Side-chain swaps in a nanobody against a HigA2-like protein

The target is a HigA2-like helix-turn-helix domain-containing protein from Rhizobiaceae, and the sequence used may be just one domain of it.

Target sequence: MAKDPMLIGLIAKAHLYLEALTDGSGAAHTEVAKRLGVHGPDISRVLPMAFLSPRITEAILTGQQAADLTIAKLTRILGMPMSWQEQHALLSA

Starting nanobody (VHH): QLQLVESGGGLVQAGGSMRLSCAASRNADLPLVGWHRQAPGKQRELVAKILGDETKYADSVKGRFTISRDNTKNTVYLQMNSLKVEDTAVYYCAAIERANMEFYWGQGTQVTVSS

The predicted pose of the binder on its target:
Amino acid sequence: MAKDPMLIGLIAKAHLYLEALTDGSGAAHTEVAKRLGVHGPDISRVLPMAFLSPRITEAILTGQQAADLTIAKLTRILGMPMSWQEQHALLSA
Amino acid sequence: QLQLVESGGGLVQAGGSMRLSCAASRNADLPLVGWHRQAPGKQRELVAKILGDETKYADSVKGRFTISRDNTKNTVYLQMNSLKVEDTAVYYCAAIERANMEFYWGQGTQVTVSS
């Protein structure tokens, strides 16, 4: 099992974006993008990674993710209405 | 555009209870829903949220407030018990929609707790 720096980086970025959106300020996506120095579409593209279950997130951060876990697979799955339990069925090693 | 409409606010005596509702204008997949509040002269603050299967509460409301949702009615609730004067604020419903990852706010509903 090996850590994937790209996946870890996306997870970290997604949680940063979620925290900025939910800090209570009432800021819109465009205001958050400006504050963070990023483009709004980058927020929308990355943010879904913050909705991975804690179990899958920890697996990625510790290099214990399934061997076939790709950004493409995560993007497809995270675009679907899916509970954390359903994520575990599809994404666990 | 998704709209969030709060209801249930009003005047209540300290120690009392009140239930807020937030109706979504259409059937939408909302991976994050929550309640925020803003007291006069203060910044808006998180009260409670549901993210996936996890709930989180502000320390000041733990044990007194309960957030819940009914996906069949596209509605989020905030049950507020043992209300204090300090809970007086405008309460805002908030959500993120999965389809576009946009954050939405409701218009707010006033809760006033009198001694």

The site on the target combines helical residues, including L18, L21, T22, H29, S44, L47, P48, F51 and W84, with loops around G24 and M80. Numbering is sequential along each chain and follows no antibody scheme. Every structure and every verdict on binding here is computed, not measured.

Each variant is built on the best design so far, called the template, and compared with it. The starting nanobody is the first template. Residues belong to the nanobody unless marked as the target's.

1. Problem: What do R98Y, M101V and E102H, all in CDR3, do together? Solution: Predicted binding is greatly reduced. In the template, R98 hydrogen-bonds to the backbone of target M80, M101 lies across target S44, L47, P48 and F51, and E102 hydrogen-bonds to target H29. The variant has no reliable pose, and the loss cannot be assigned to any one swap.

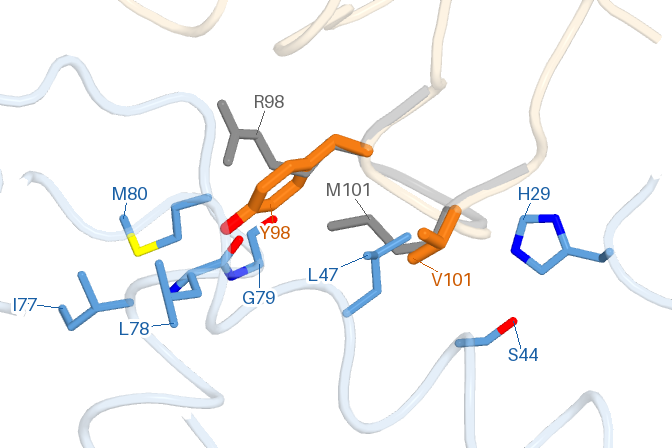
R98Y and M101V laid onto the template's pose near target H29, L47 and M80, with old side chains gray, new ones orange and target residues blue. Each close-up shows one of several predicted models, with close polar atoms joined by dashes; the text goes by what most predictions agree on, which may be fewer bonds.

2. Problem: How does CDR1 take D29W with P31Y? Solution: The variant ranks far worse. D29 rests against target P81, and P31 against target F51. The new rings cannot be placed with confidence, but losing proline may loosen a loop shape that suits the site.

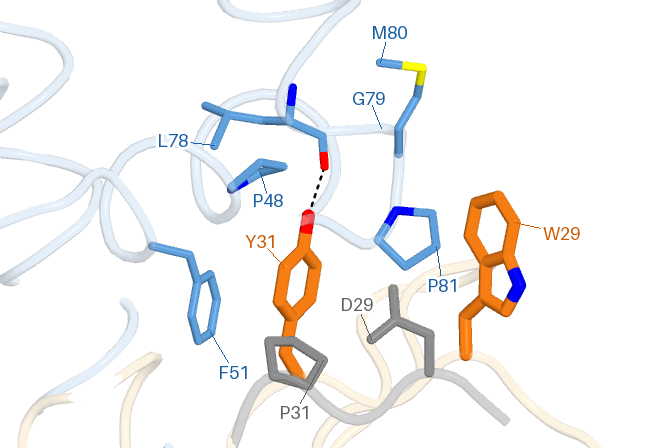
D29W and P31Y beside target P48, F51 and P81.

3. Problem: What follows from R98M alone? Solution: A large predicted loss. R98 touches target G79 as well as bonding to the backbone of target M80. Methionine is also long and flexible, but its side chain cannot donate a hydrogen bond. That is a plausible cause, though the new pose is too uncertain to confirm it.

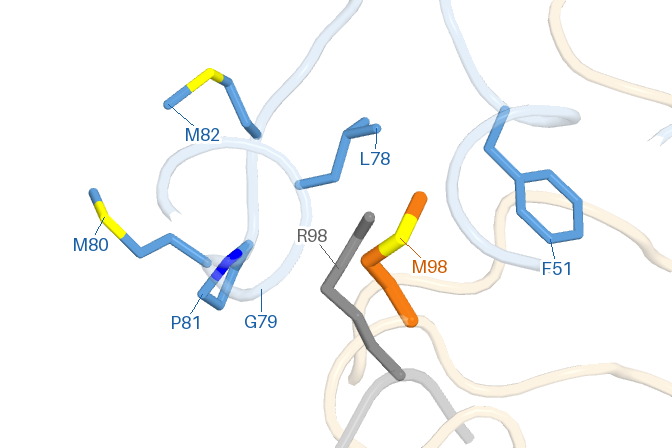
R98M with target F51 and the stretch from L78 to M82.

4. Problem: Where does P31I with M101K rank? Solution: Far worse than the template, and without a dependable pose. Both original residues touch target F51. Lysine would bring a charge to the largely nonpolar patch under M101, which is probably costly, but the proline swap may also contribute.

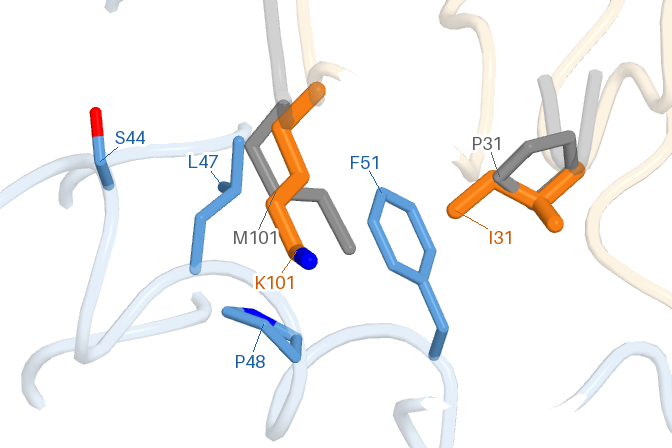
P31I and M101K near target S44, L47, P48 and F51.

5. Problem: How does D29I with P31Q compare? Solution: It is predicted to bind worse. The model leaves open what replaces the contacts with target P81 and F51. As in variants 2 and 4, P31 is gone, which hints that it matters without isolating its effect.

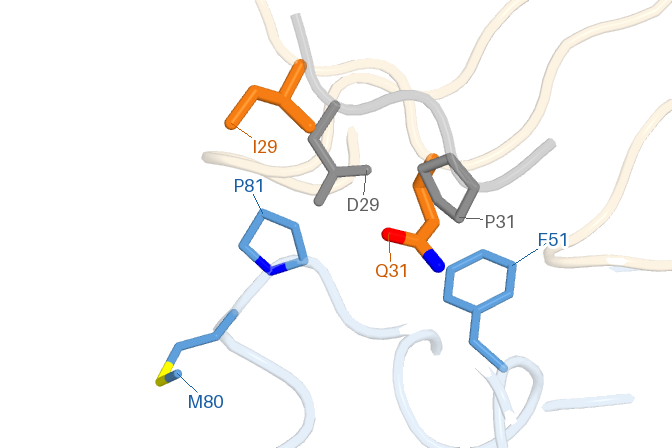
D29I and P31Q beside target F51, M80 and P81.

6. Problem: What happens with one swap in each CDR, namely L32K, L51I and R98V? Solution: The variant is far inferior by the score. L32 meets target T22 and F51, while L51 meets target L18 and F51. No trustworthy pose emerges. Likely costs include a charge next to nonpolar residues and the removal of the hydrogen-bonding group at 98.

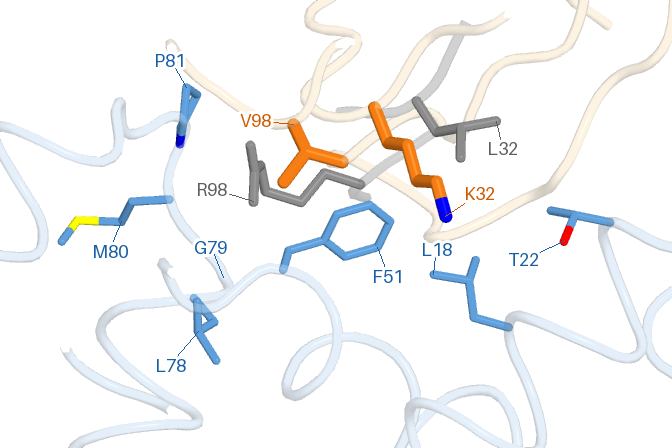
L32K and R98V with target T22, F51, G79 and M80.

7. Problem: What is the effect of R98N? Solution: Predicted binding is sharply reduced, and the binding mode is unresolved. Asparagine can donate hydrogen bonds but is much shorter than arginine, so it may not reach the backbone of target M80. Polarity alone seems insufficient here.

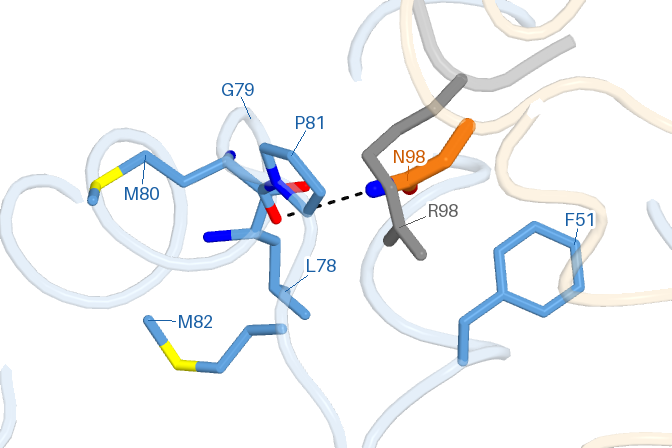
R98N next to target L78, G79, M80 and P81.

8. Problem: How do I96V, M101I and F103H fare in CDR3? Solution: They bring a large predicted loss. I96 sits against target L47 and F51, which M101 also covers, and F103 leans on target L21. Reshaping all three may spoil this hydrophobic fit, though the new contacts cannot be read reliably.

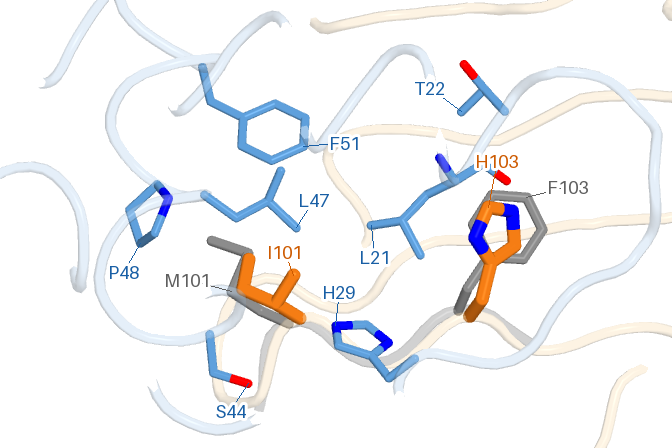
M101I and F103H laid onto the template's pose near target L21, L47 and F51.

9. Problem: What does D53Y do in CDR2? Solution: It ranks far worse. D53 lies against target W84, and tyrosine might seem a natural partner for that ring, yet the variant finds no convincing pose. The contacts do not explain the loss.

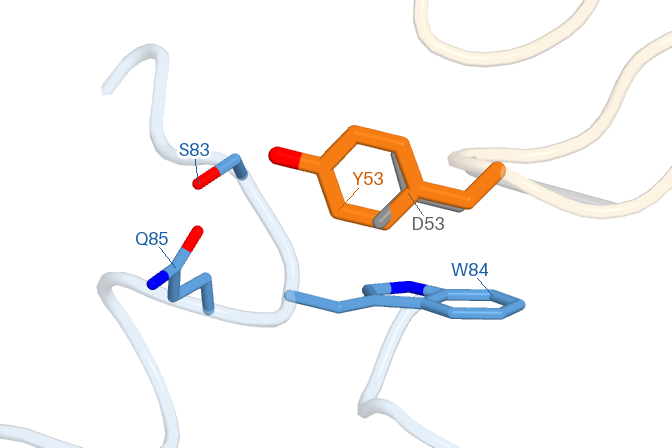
D53Y laid onto the template's pose by target S83, W84 and Q85.

10. Problem: Where does L32Y with R98H rank? Solution: Better than the template. Y32 keeps the contacts with target T22 and F51. H98 hydrogen-bonds to the backbone of target L78 instead of M80, and fits against target G79, M80 and P81. Its compact ring may combine bonding with closer packing, although the two swaps are not tested apart. Both enter the template.

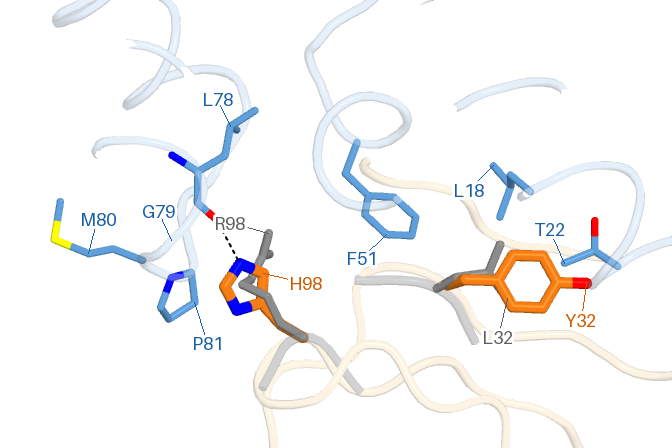
L32Y and R98H with target T22, F51 and L78 to P81.

11. Problem: What comes of D53V, H98Y and M101H? Solution: The variant is predicted to bind far worse. The swaps alter the partners of three target regions: W84, L78 to P81, and the patch around L47. With the pose in doubt, their effects cannot be separated.

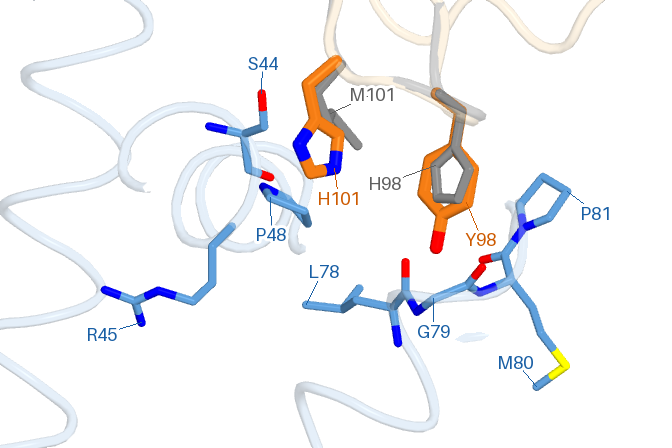
H98Y and M101H laid onto the template's pose near target S44, P48, L78 and M80.

12. Problem: How does the set Y32R, D53R and F103S compare? Solution: It is far inferior by the score and has no settled pose. In the template, Y32 contacts target T22 and F51, D53 contacts target W84, and F103 contacts target L21 and T22. Two long, charged side chains and a small polar one may cover these mostly nonpolar surfaces poorly.

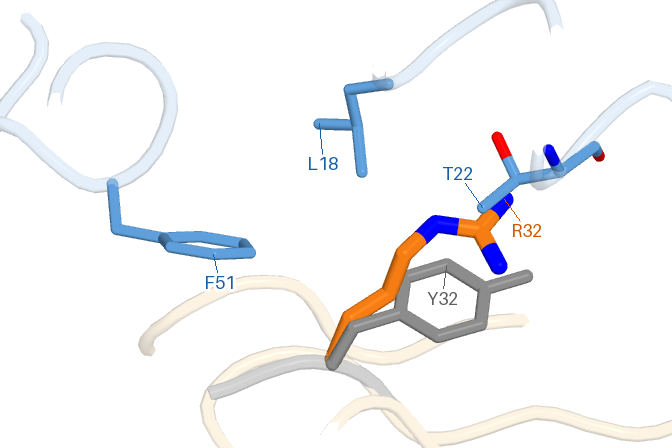
Y32R laid onto the template's pose beside target L18, T22 and F51.

13. Problem: What does H98V do by itself? Solution: It causes a large predicted loss. V98 only grazes target L78 and M80, giving up histidine's hydrogen bond and most of its packing. The bond from E102 to target H29 also disappears. Valine appears too short and too nonpolar for this stretch of backbone.

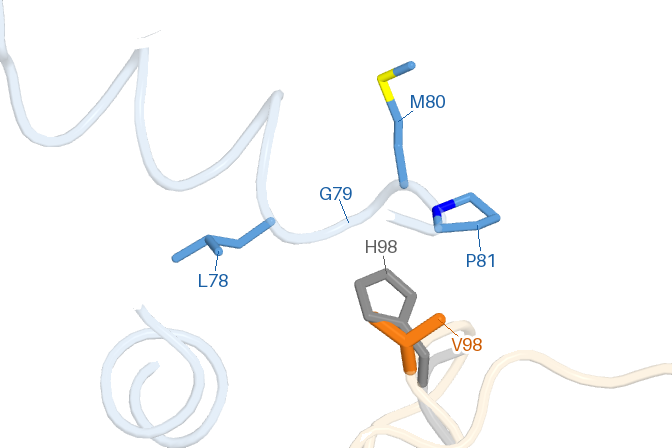
H98V with target L78, G79, M80 and P81.

14. Problem: How do D53L and M101T fare? Solution: Predicted binding is greatly reduced, and the complex cannot be modelled with confidence. Threonine is probably too short to span target S44, L47, P48 and F51 as methionine does. The swap beside target W84 may share the blame.

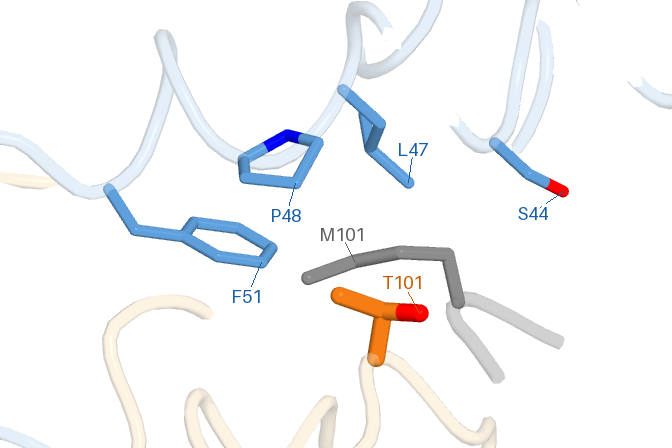
M101T near target S44, L47, P48 and F51.

15. Problem: What is the effect of D29F in CDR1? Solution: Predicted binding is improved. F29 keeps the contact with target P81 and adds one with target M82. A nonpolar ring plausibly suits proline and methionine better than a carboxylate does. This casts more suspicion on the P31 swaps in variants 2 and 5, though those carry other residues at 29. F29 joins the template.

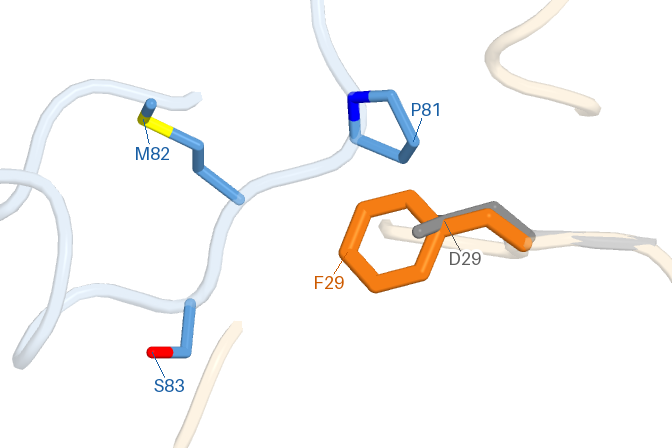
D29F beside target P81, M82 and S83.

16. Problem: What follows from Y32H, E54Y and H98L? Solution: The variant ranks far worse, and its placement is uncertain. In this template, Y32 touches target T22, E54 touches target W84, and H98 bonds to the backbone of both target L78 and M80. Leucine's side chain can make neither bond, which may account for part of the loss.

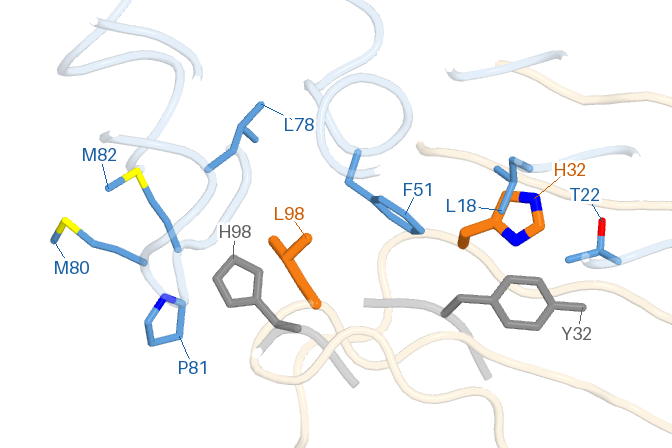
Y32H and H98L with target T22, F51, L78 and M80.

17. Problem: How does H98V fare now that F29 is present? Solution: It is predicted to bind worse. V98 retains only the contact with target P81, and E102 again loses its bond to target H29. A salt bridge appears between K49 and target E19, but apparently does not make up for the missing histidine.

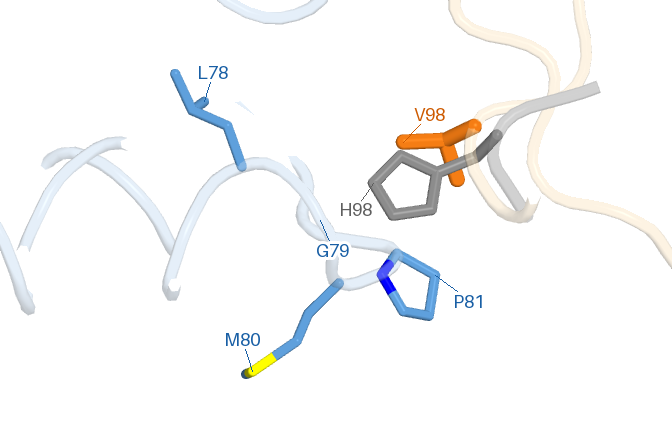
H98V alongside target residues L78 to P81.

18. Problem: What happens when Y32L is paired with M101A? Solution: There is a large predicted loss. A101 reaches only target S44, giving up target L47, P48 and F51 and the backbone hydrogen bond to target H29. L32 merely brushes target L18, T22 and F51, and L51 loses touch with target L18. Thinner hydrophobic packing is the likely cause, with neither swap isolated.

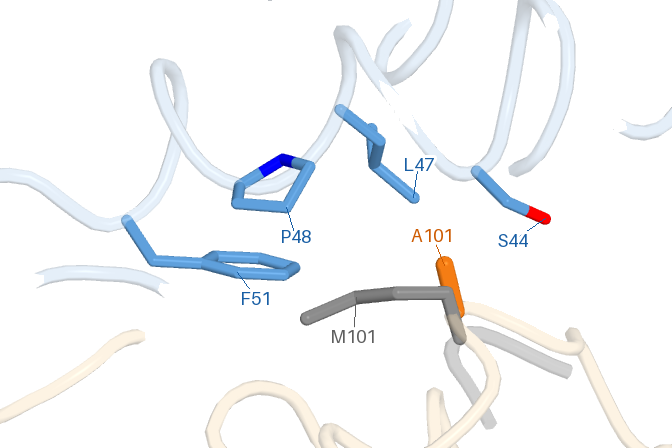
M101A with target S44, L47, P48 and F51.

19. Problem: What do G52M in CDR2 and I96L and F103V in CDR3 do together? Solution: They give a predicted gain, and all three are kept. G52 hardly reaches target W84, whereas M52 lies against target F51, S83 and W84. L96 still meets target L47 and F51, and V103 keeps target L21 but not T22. Elsewhere, Y32 gains target L18, H98 gains target F51, and framework H36 bonds to the backbone of target T22. In exchange, F29 loses target M82, E102 its bond to target H29, and W105 its packing against target G26. Filling the space beside target W84 may drive the gain, but no variant tests that alone.

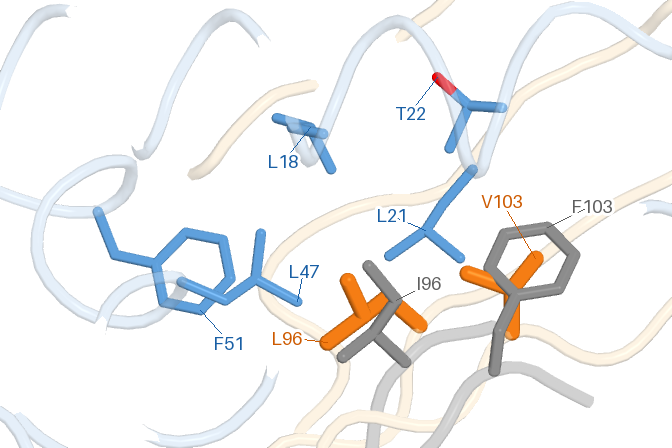
I96L and F103V near target L21, T22, L47 and F51.

The best design overall is variant 19, which carries D29F, L32Y, G52M, I96L, R98H and F103V. It ranks far better than the starting nanobody, and its interface is predicted with confidence.

Final sequence: QLQLVESGGGLVQAGGSMRLSCAASRNAFLPYVGWHRQAPGKQRELVAKILMDETKYADSVKGRFTISRDNTKNTVYLQMNSLKVEDTAVYYCAALEHANMEVYWGQGTQVTVSS

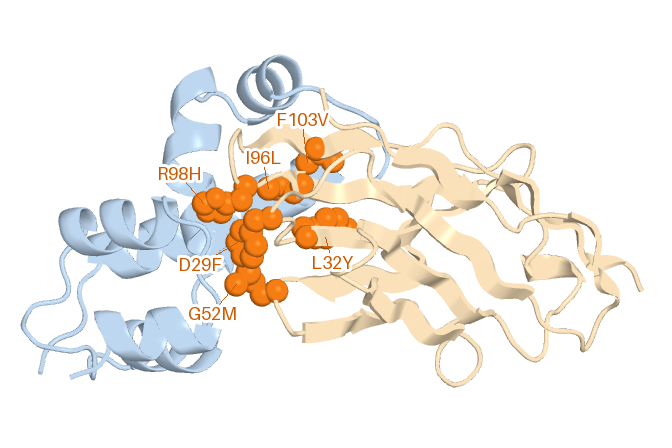
The whole final complex, with the target pale blue, the nanobody pale orange and side chains that differ from the start as orange spheres.

The predictions favor a binder that surrounds target F51 and its neighbors with nonpolar side chains, here P31, L51, M52, L96 and M101. Long, unbranched methionine appears well suited to 101, and proline to 31. Every variant replacing either ranks worse, although always alongside other swaps. Around this core, the favored design places F29 against target P81, Y32 against target L18 and T22, and V103 against target L21, while M52, D53 and E54 meet target W84.

Position 98 has the clearest requirement. It seems to need a side chain that can both reach and hydrogen-bond to the backbone at target L78 or M80, as histidine and arginine do. The predictions argue against methionine, asparagine or valine there, and against tyrosine at 53, each on the evidence of a single swap. More tentatively, they disfavor shortening residue 101 or putting a positive charge at 32 or 101.